# Side-chain swaps in a minibinder against a YokE-like PH domain-containing protein

The starting design was a helical minibinder of 94 residues that lay against its target, a YokE-like PH domain-containing protein, mainly through its first two helices.

Target sequence: MGFLDSLNNKNKLGKYSLESDKVEIIKIKEILKEQEECLWFISASVFNRIWIVSVTNMRLILVRKKLNKELEIKNFFIDEISEVDVQKGALLSKLLLKMNDVNIEFSNVENLYLDKFLELLNTQINNKPKELSKRKAEKKCQKERIAQLKRDKVPYCPKCKSTSLTYQNKKLSIGRAVVGSFIGGENGAILGGLSSKKGYVKCLKCGHRWKI

Starting design: GNEMLEEAIEVLEDLYVFVEDFEDGKPILEATVLNMLTDRAKQLSGEYSPLMKDLLERSKEILKNNGDEESKRKLLKMIREAIDELKREKRRRQ

Predicted complex (target, then binder):
Amino acid sequence: MGFLDSLNNKNKLGKYSLESDKVEIIKIKEILKEQEECLWFISASVFNRIWIVSVTNMRLILVRKKLNKELEIKNFFIDEISEVDVQKGALLSKLLLKMNDVNIEFSNVENLYLDKFLELLNTQINNKPKELSKRKAEKKCQKERIAQLKRDKVPYCPKCKSTSLTYQNKKLSIGRAVVGSFIGGENGAILGGLSSKKGYVKCLKCGHRWKI
Amino acid sequence: GNEMLEEAIEVLEDLYVFVEDFEDGKPILEATVLNMLTDRAKQLSGEYSPLMKDLLERSKEILKNNGDEESKRKLLKMIREAIDELKREKRRRQ
Repeated sequence: MGFLDSLNNKNKLGKYSLESDKVEIIKIKEILKEQEECLWFISASVFNRIWIVSVTNMRLILVRKKLNKELEIKNFFIDEISEVDVQKGALLSKLLLKMNDVNIEFSNVENLYLDKFLELLNTQINNKPKELSKRKAEKKCQKERIAQLKRDKVPYCPKCKSTSLTYQNKKLSIGRAVVGSFIGGENGAILGGLSSKKGYVKCLKCGHRWKI
Repeated sequence: GNEMLEEAIEVLEDLYVFVEDFEDGKPILEATVLNMLTDRAKQLSGEYSPLMKDLLERSKEILKNNGDEESKRKLLKMIREAIDELKREKRRRQ
């Protein structure tokens, strides 16, 4: 161990350094949002794959390298984590993240980095950042809106939840598209009697298309 | 279906990336990753192929020994050839 290696140990955040040349770490830094920072790094097995995991003030960022330096990225936002259970082993531990209606298991977490990771993660869970609280309020509002749309039997885009929809029949698309565009997909414009097997619905807001 | 063939290809691709990026001095992590890849290979069948078993064992030997760059290069070539063979089989099934 050289003199420079001793100085660099102070720049580590758990298992990895922000100054690492690893493409995964470079990518994590690249995708950080404004006012987001990496607090700690571990590695973990999730979804039967090994990931570099960073806890930030907003989320857990998971990155793994695939062949030809292609990267796979997943995010678990802190405002969607209600609880973290720990099963400690001798050298490697398991974490169970309880998220809304699903549980995500992190395994093969090295005990050396685990306690600080948990401390920081639980701090962020209990101290929900302003941006995450805004996202959660927006999700709650949209959930209530969707429930109302379902009660009123109003069709909506499965991707963006807009009610601005048009119906297009592949054989008659010009005529039907003009009618749908004019209405802007208002309530009741969709299609109890006209959902033919040959047509699709298009969202005027985001462009998503699907068959009825 | 082809889900087991696609996972076999992915196991070998992940092994390739791991061997290519071997770092000296971190044997616990590297052993853990190899054990996980071995378990993935075993779940693909009741018995994983002799070639995949051989490649995993060779990877473990490079980890245990300070394998030279030539041995690492030979292993990477063998893994690539296995990947290519499985990808040819995938195309044939299409």

On binder helix 1, Glu7, Glu10 and Asp14 formed salt bridges with target Arg49, and Asp14 also paired with Arg64. Binder Glu13, Tyr16 and Val17 gathered around target Leu67, while Asp21 paired with target Lys65. Helix 2 covered target Asn48, Arg49, Ile50, Leu92 and Asn108. All structures and outcomes described here were computed rather than measured. Each variant was made from the best binder design so far, termed the parent sequence.

## 1. Glutamate in place of Val17

Predicted binding worsened with glutamate in place of Val17. The valine had rested against target Lys65, Lys66 and Leu67, whereas the variant could not be placed on the target with confidence. Despite the nearby lysines, this site probably depended on nonpolar packing that a carboxylate could not supply.

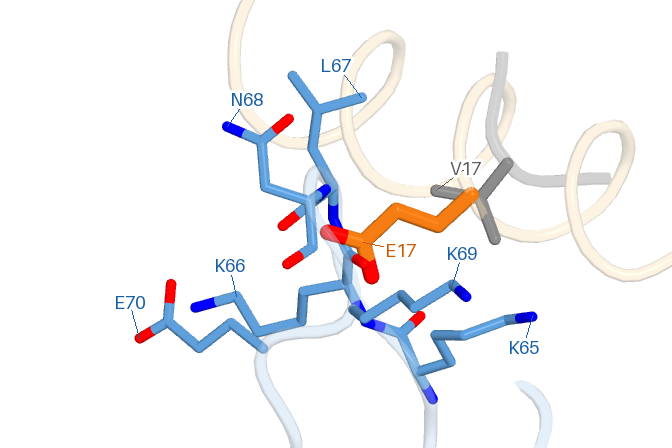
Glutamate (orange) in place of Val17 (gray), laid onto the parent's pose, with target residues including Lys65, Lys66 and Leu67 in blue. Throughout, dashed lines are the polar contacts of just the one model drawn; some don't hold up in repeat predictions, and the text doesn't count them.

## 2. Leucine in place of Val17, glutamine in place of Met36

In the variant with leucine in place of Val17 and glutamine in place of Met36, the modelled interaction was greatly weakened. Val17 had met target Lys65 through Leu67, and Met36, on helix 2, had covered target Asn48, Arg49 and Ile50. No reliable pose emerged. Added bulk at 17, added polarity at 36, or both may have been responsible.

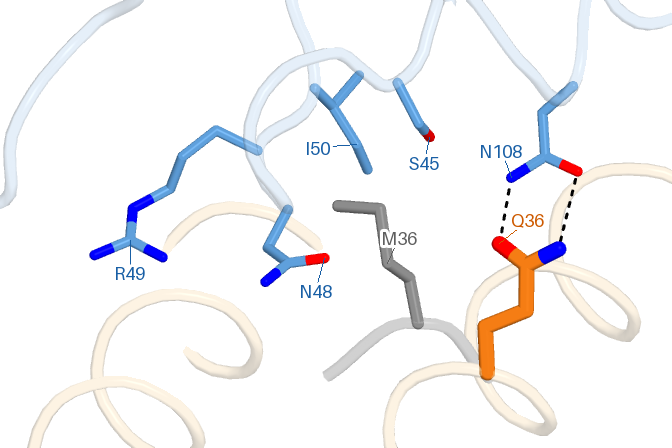
Glutamine in place of Met36, with target Ser45, Asn48, Arg49, Ile50 and Asn108.

## 3. Tryptophan in place of Glu7, tyrosine in place of Asp14

Tryptophan in place of Glu7, together with tyrosine in place of Asp14, was predicted to be highly unfavorable. Both acids had paired with target Arg49, and Asp14 with Arg64 as well. The variant's placement was uncertain, suggesting that bulky, neutral rings could not stand in for these charges.

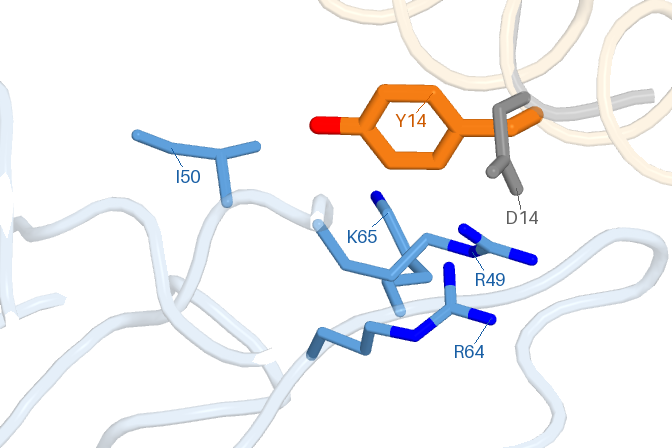
Tyrosine in place of Asp14, laid onto the parent's pose, with target Arg49, Ile50, Arg64 and Lys65.

## 4. Glutamine in place of Glu7

Built with glutamine in place of Glu7, this variant was a weaker predicted binder than the parent sequence. The swap removed a salt-bridge partner of target Arg49 and left no dependable pose. Because glutamine is nearly the same size as glutamate, the charge itself probably mattered.

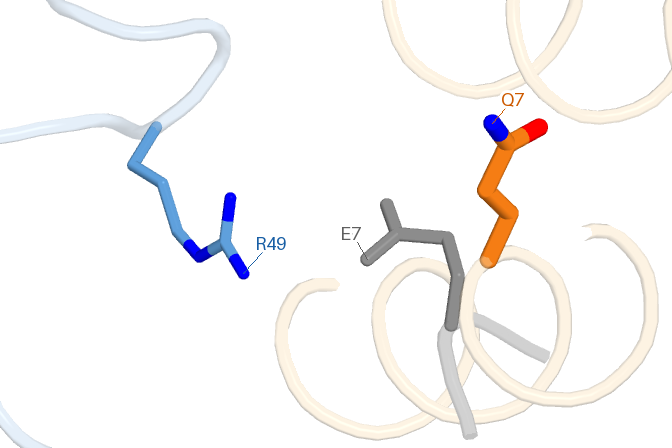
Glutamine in place of Glu7, with target Arg49.

## 5. Lysine in place of Pro50

Lysine in place of Pro50 was classed as enhancing predicted affinity. Neither residue, on binder helix 3, made steady contact with the target, so the contacts did not explain the gain. Removing a proline may have steadied the helix. This variant became the parent sequence.

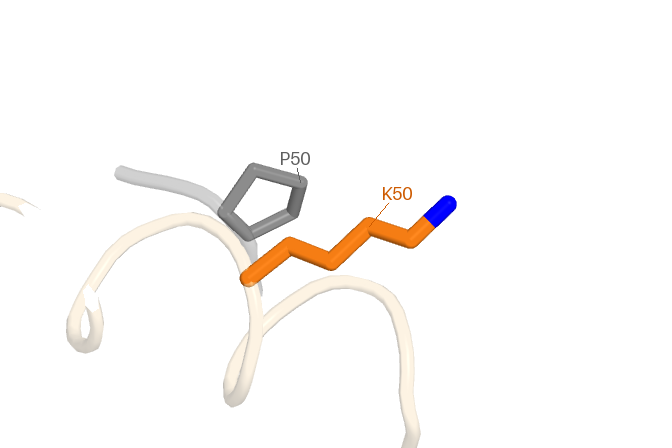
Lysine in place of binder Pro50, with no target residue close enough to be drawn.

## 6. Glutamine in place of Tyr16

Computed binding worsened sharply with glutamine in place of Tyr16. The tyrosine had lain against target Leu67, and without it the binder had no well-defined position. A smaller, polar amide was presumably poor cover for this hydrophobic loop residue.

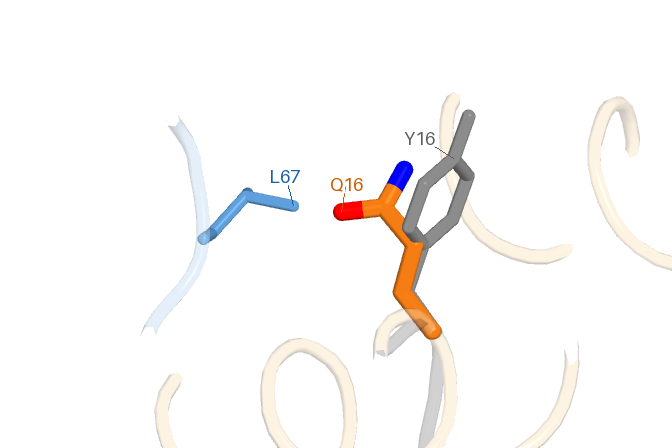
Glutamine in place of Tyr16, laid onto the parent's pose, with target Leu67.

## 7. Tryptophan in place of Leu29

In the variant with tryptophan in place of Leu29, the predicted interaction was greatly strengthened. The leucine, on helix 2, had only grazed target Lys15 and Ser43, whereas tryptophan settled against Ser43, Ile50 and Glu110. The larger ring appeared to fill space that leucine had left open. The swap joined Lys50 in the parent sequence.

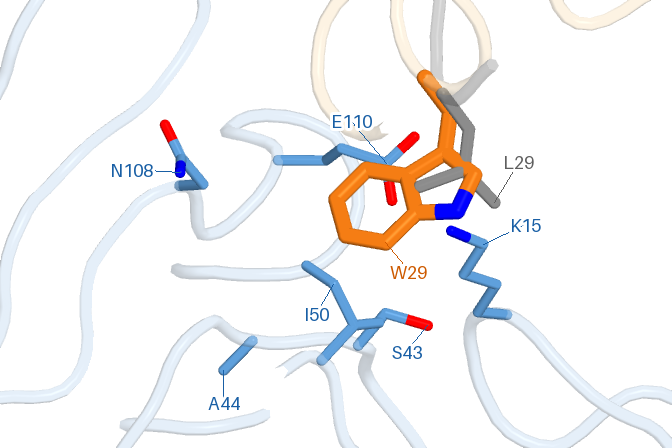
Tryptophan in place of Leu29, with target residues including Lys15, Ser43, Ile50 and Glu110.

## 8. Phenylalanine in place of Leu37

Phenylalanine in place of Leu37 was computed to be unfavorable. The leucine, on helix 2, had no stable target contact, while phenylalanine reached target Ile50. Binder Glu10, Lys26 and Trp29 also gained contacts with target Arg64, Tyr113 and Ala44, respectively. These additions did not account for the decline, although the ring may have disturbed the binder's own packing.

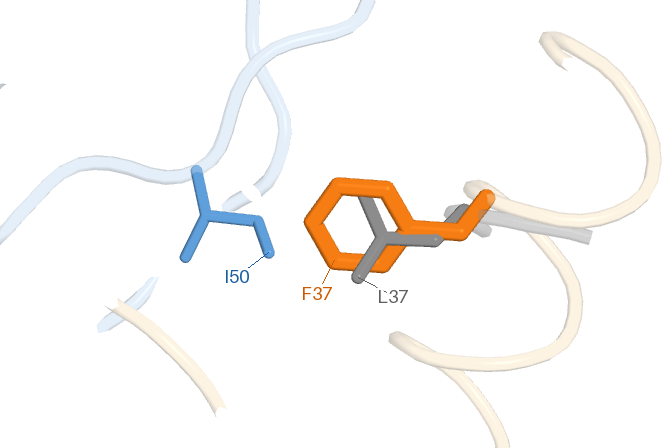
Phenylalanine in place of Leu37, with target Ile50.

## 9. Glutamate in place of Met4

Built with glutamate in place of Met4, this variant was expected to bind about as well as the parent sequence. Neither side chain, early in helix 1, engaged the target steadily. Added packing of binder Trp29 on target Asn108, and of binder Arg80 on target Leu67, brought no evident benefit. The parent sequence was retained.

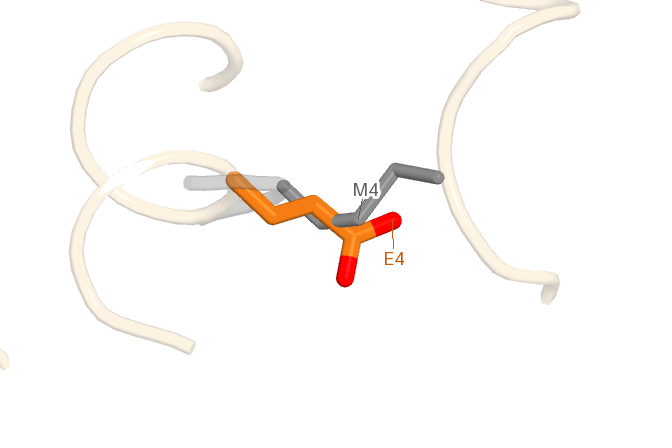
Glutamate in place of Met4, with no target residue within drawing distance.

## 10. Glutamate in place of Met36, phenylalanine in place of Tyr48

Glutamate in place of Met36, with phenylalanine in place of Tyr48, was classed as reducing predicted affinity. Methionine had touched target Ser45, Asn48, Arg49 and Ile50, of which glutamate kept only Ile50. A new salt bridge from binder Glu10 to target Arg64 did not compensate. Binder position 48, on helix 3, lacked steady target contact in either form, making position 36 the likelier cause, though this variant did not isolate it.

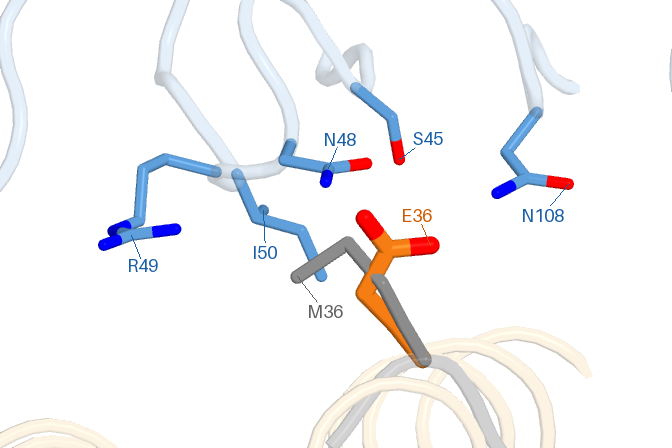
Glutamate in place of Met36, with target Ser45, Asn48, Arg49, Ile50 and Asn108.

## 11. Glutamine in place of Glu10

Modelled binding worsened with glutamine in place of Glu10. The salt bridge to target Arg49 became a hydrogen bond. As at binder position 7, a neutral amide seemed an inadequate partner for this arginine.

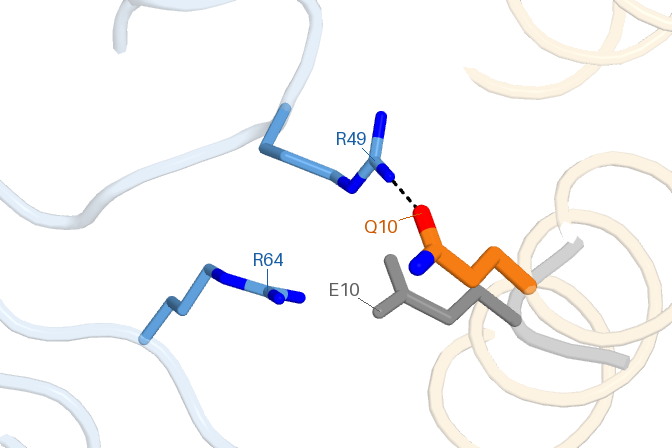
Glutamine in place of Glu10, with target Arg49 and Arg64.

## 12. Leucine in place of Ile79

In the variant with leucine in place of Ile79, the predicted interaction was essentially preserved. Neither residue, on helix 4, held a contact with the target, consistent with a conservative swap outside the interface. It was not carried forward.

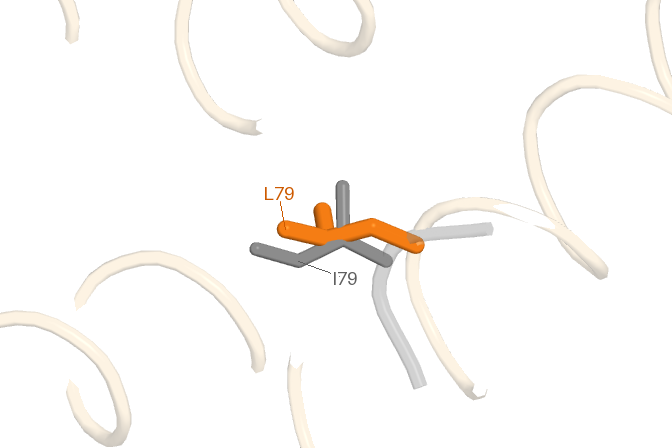
Leucine in place of Ile79, with no target residue near enough to show.

## 13. Lysine in place of Glu13, asparagine in place of Asp21

Lysine in place of Glu13, combined with asparagine in place of Asp21, was predicted to be strongly unfavorable. Glu13 had leaned on target Leu67, and Asp21 had paired with target Lys65 while lying near the target's like-charged Glu24. The variant could not be positioned reliably. Making helix 1 less acidic probably suited this basic surface poorly, but the two swaps were not separated.

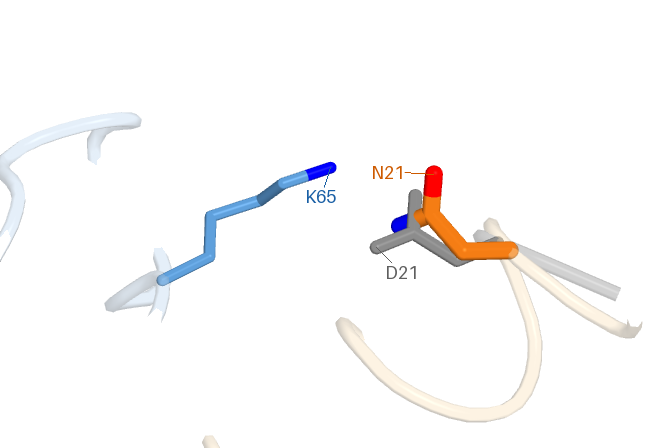
Asparagine in place of Asp21, with target Lys65.

## 14. Glutamate in place of Met4, asparagine in place of Phe22

Built with glutamate in place of Met4 and asparagine in place of Phe22, this variant was a much stronger predicted binder. Neither position contacted the target steadily before or after, but the pose shifted. Binder Asp14 traded its salt bridge with target Arg49 for packing against that residue and a hydrogen bond to the Ile50 backbone. Binder Phe18 also reached target Ile50, while Val17 and Trp29 lost contact with target Lys66 and Ser43, respectively.

Since Glu4 alone had made little difference, the loop swap at 22 probably drove the gain, possibly in concert with Glu4, by letting the helices reseat. Both swaps entered the parent sequence.

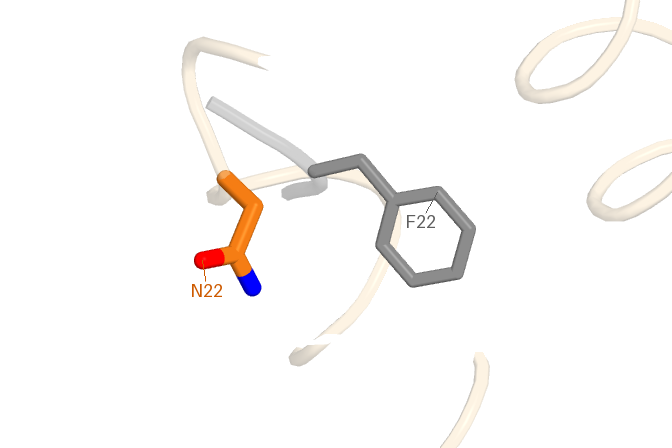
Asparagine in place of Phe22, with the previous binder laid onto the new pose and no target residue close enough to be drawn.

## 15. Glutamate in place of Met36

Glutamate in place of Met36, now alone, was classed as greatly reducing predicted affinity. Glutamate kept contact with target Ile50 and hydrogen-bonded to Ser45, but lost methionine's packing against Asn48 and Arg49. The pose shifted, bringing binder Arg40 against the like-charged target Arg49. Binder Asp14 lost its hold on target Arg49 and Ile50, and binder Ile28 left target Leu92. The new hydrogen bond probably could not repay the cost of putting a charge in a packed site.

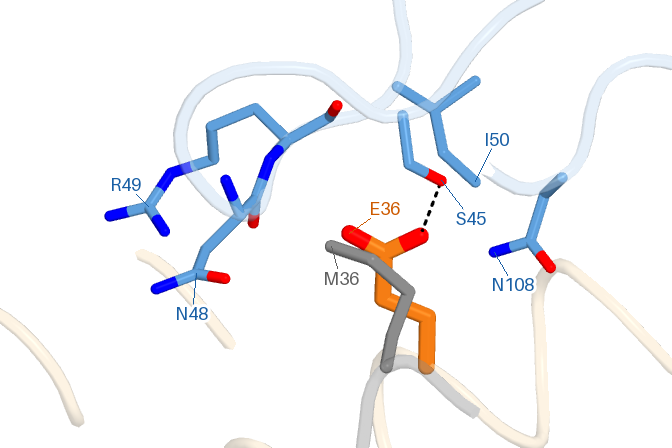
Glutamate in place of Met36, shown with target Ser45, Asn48, Arg49, Ile50 and Asn108.

## The resulting design and the target's preferences

The best design was variant 14, which carried Glu4, Asn22, Trp29 and Lys50. Its interface was modelled with confidence, and its predicted binding was far better than that of the starting design.

Final design: GNEELEEAIEVLEDLYVFVEDNEDGKPIWEATVLNMLTDRAKQLSGEYSKLMKDLLERSKEILKNNGDEESKRKLLKMIREAIDELKREKRRRQ

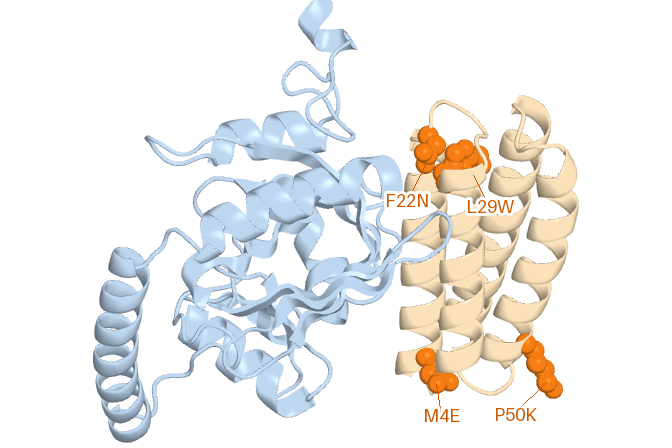
The whole final complex, with the target in pale blue, the binder in pale orange and side chains differing from the start as orange spheres.

The predictions favored an acidic helix 1, with Glu7, Glu10, Asp14 and Asp21 facing target Arg49, Arg64 and Lys65. They also favored nonpolar packing: aromatic Tyr16 and compact Val17 against target Leu67, and flexible Met36 across target Asn48 to Ile50. Tryptophan was preferred at binder position 29, although it was not among the steady contacts of the final pose. Outside the interface, lysine at binder position 50 and asparagine at 22, the latter tested only alongside Glu4, appeared to help indirectly.

The predictions disfavored neutralizing the acids that faced target Arg49, placing glutamine at binder position 16 or glutamate at 17 or 36, and enlarging Leu37 to phenylalanine, even though that swap added contacts.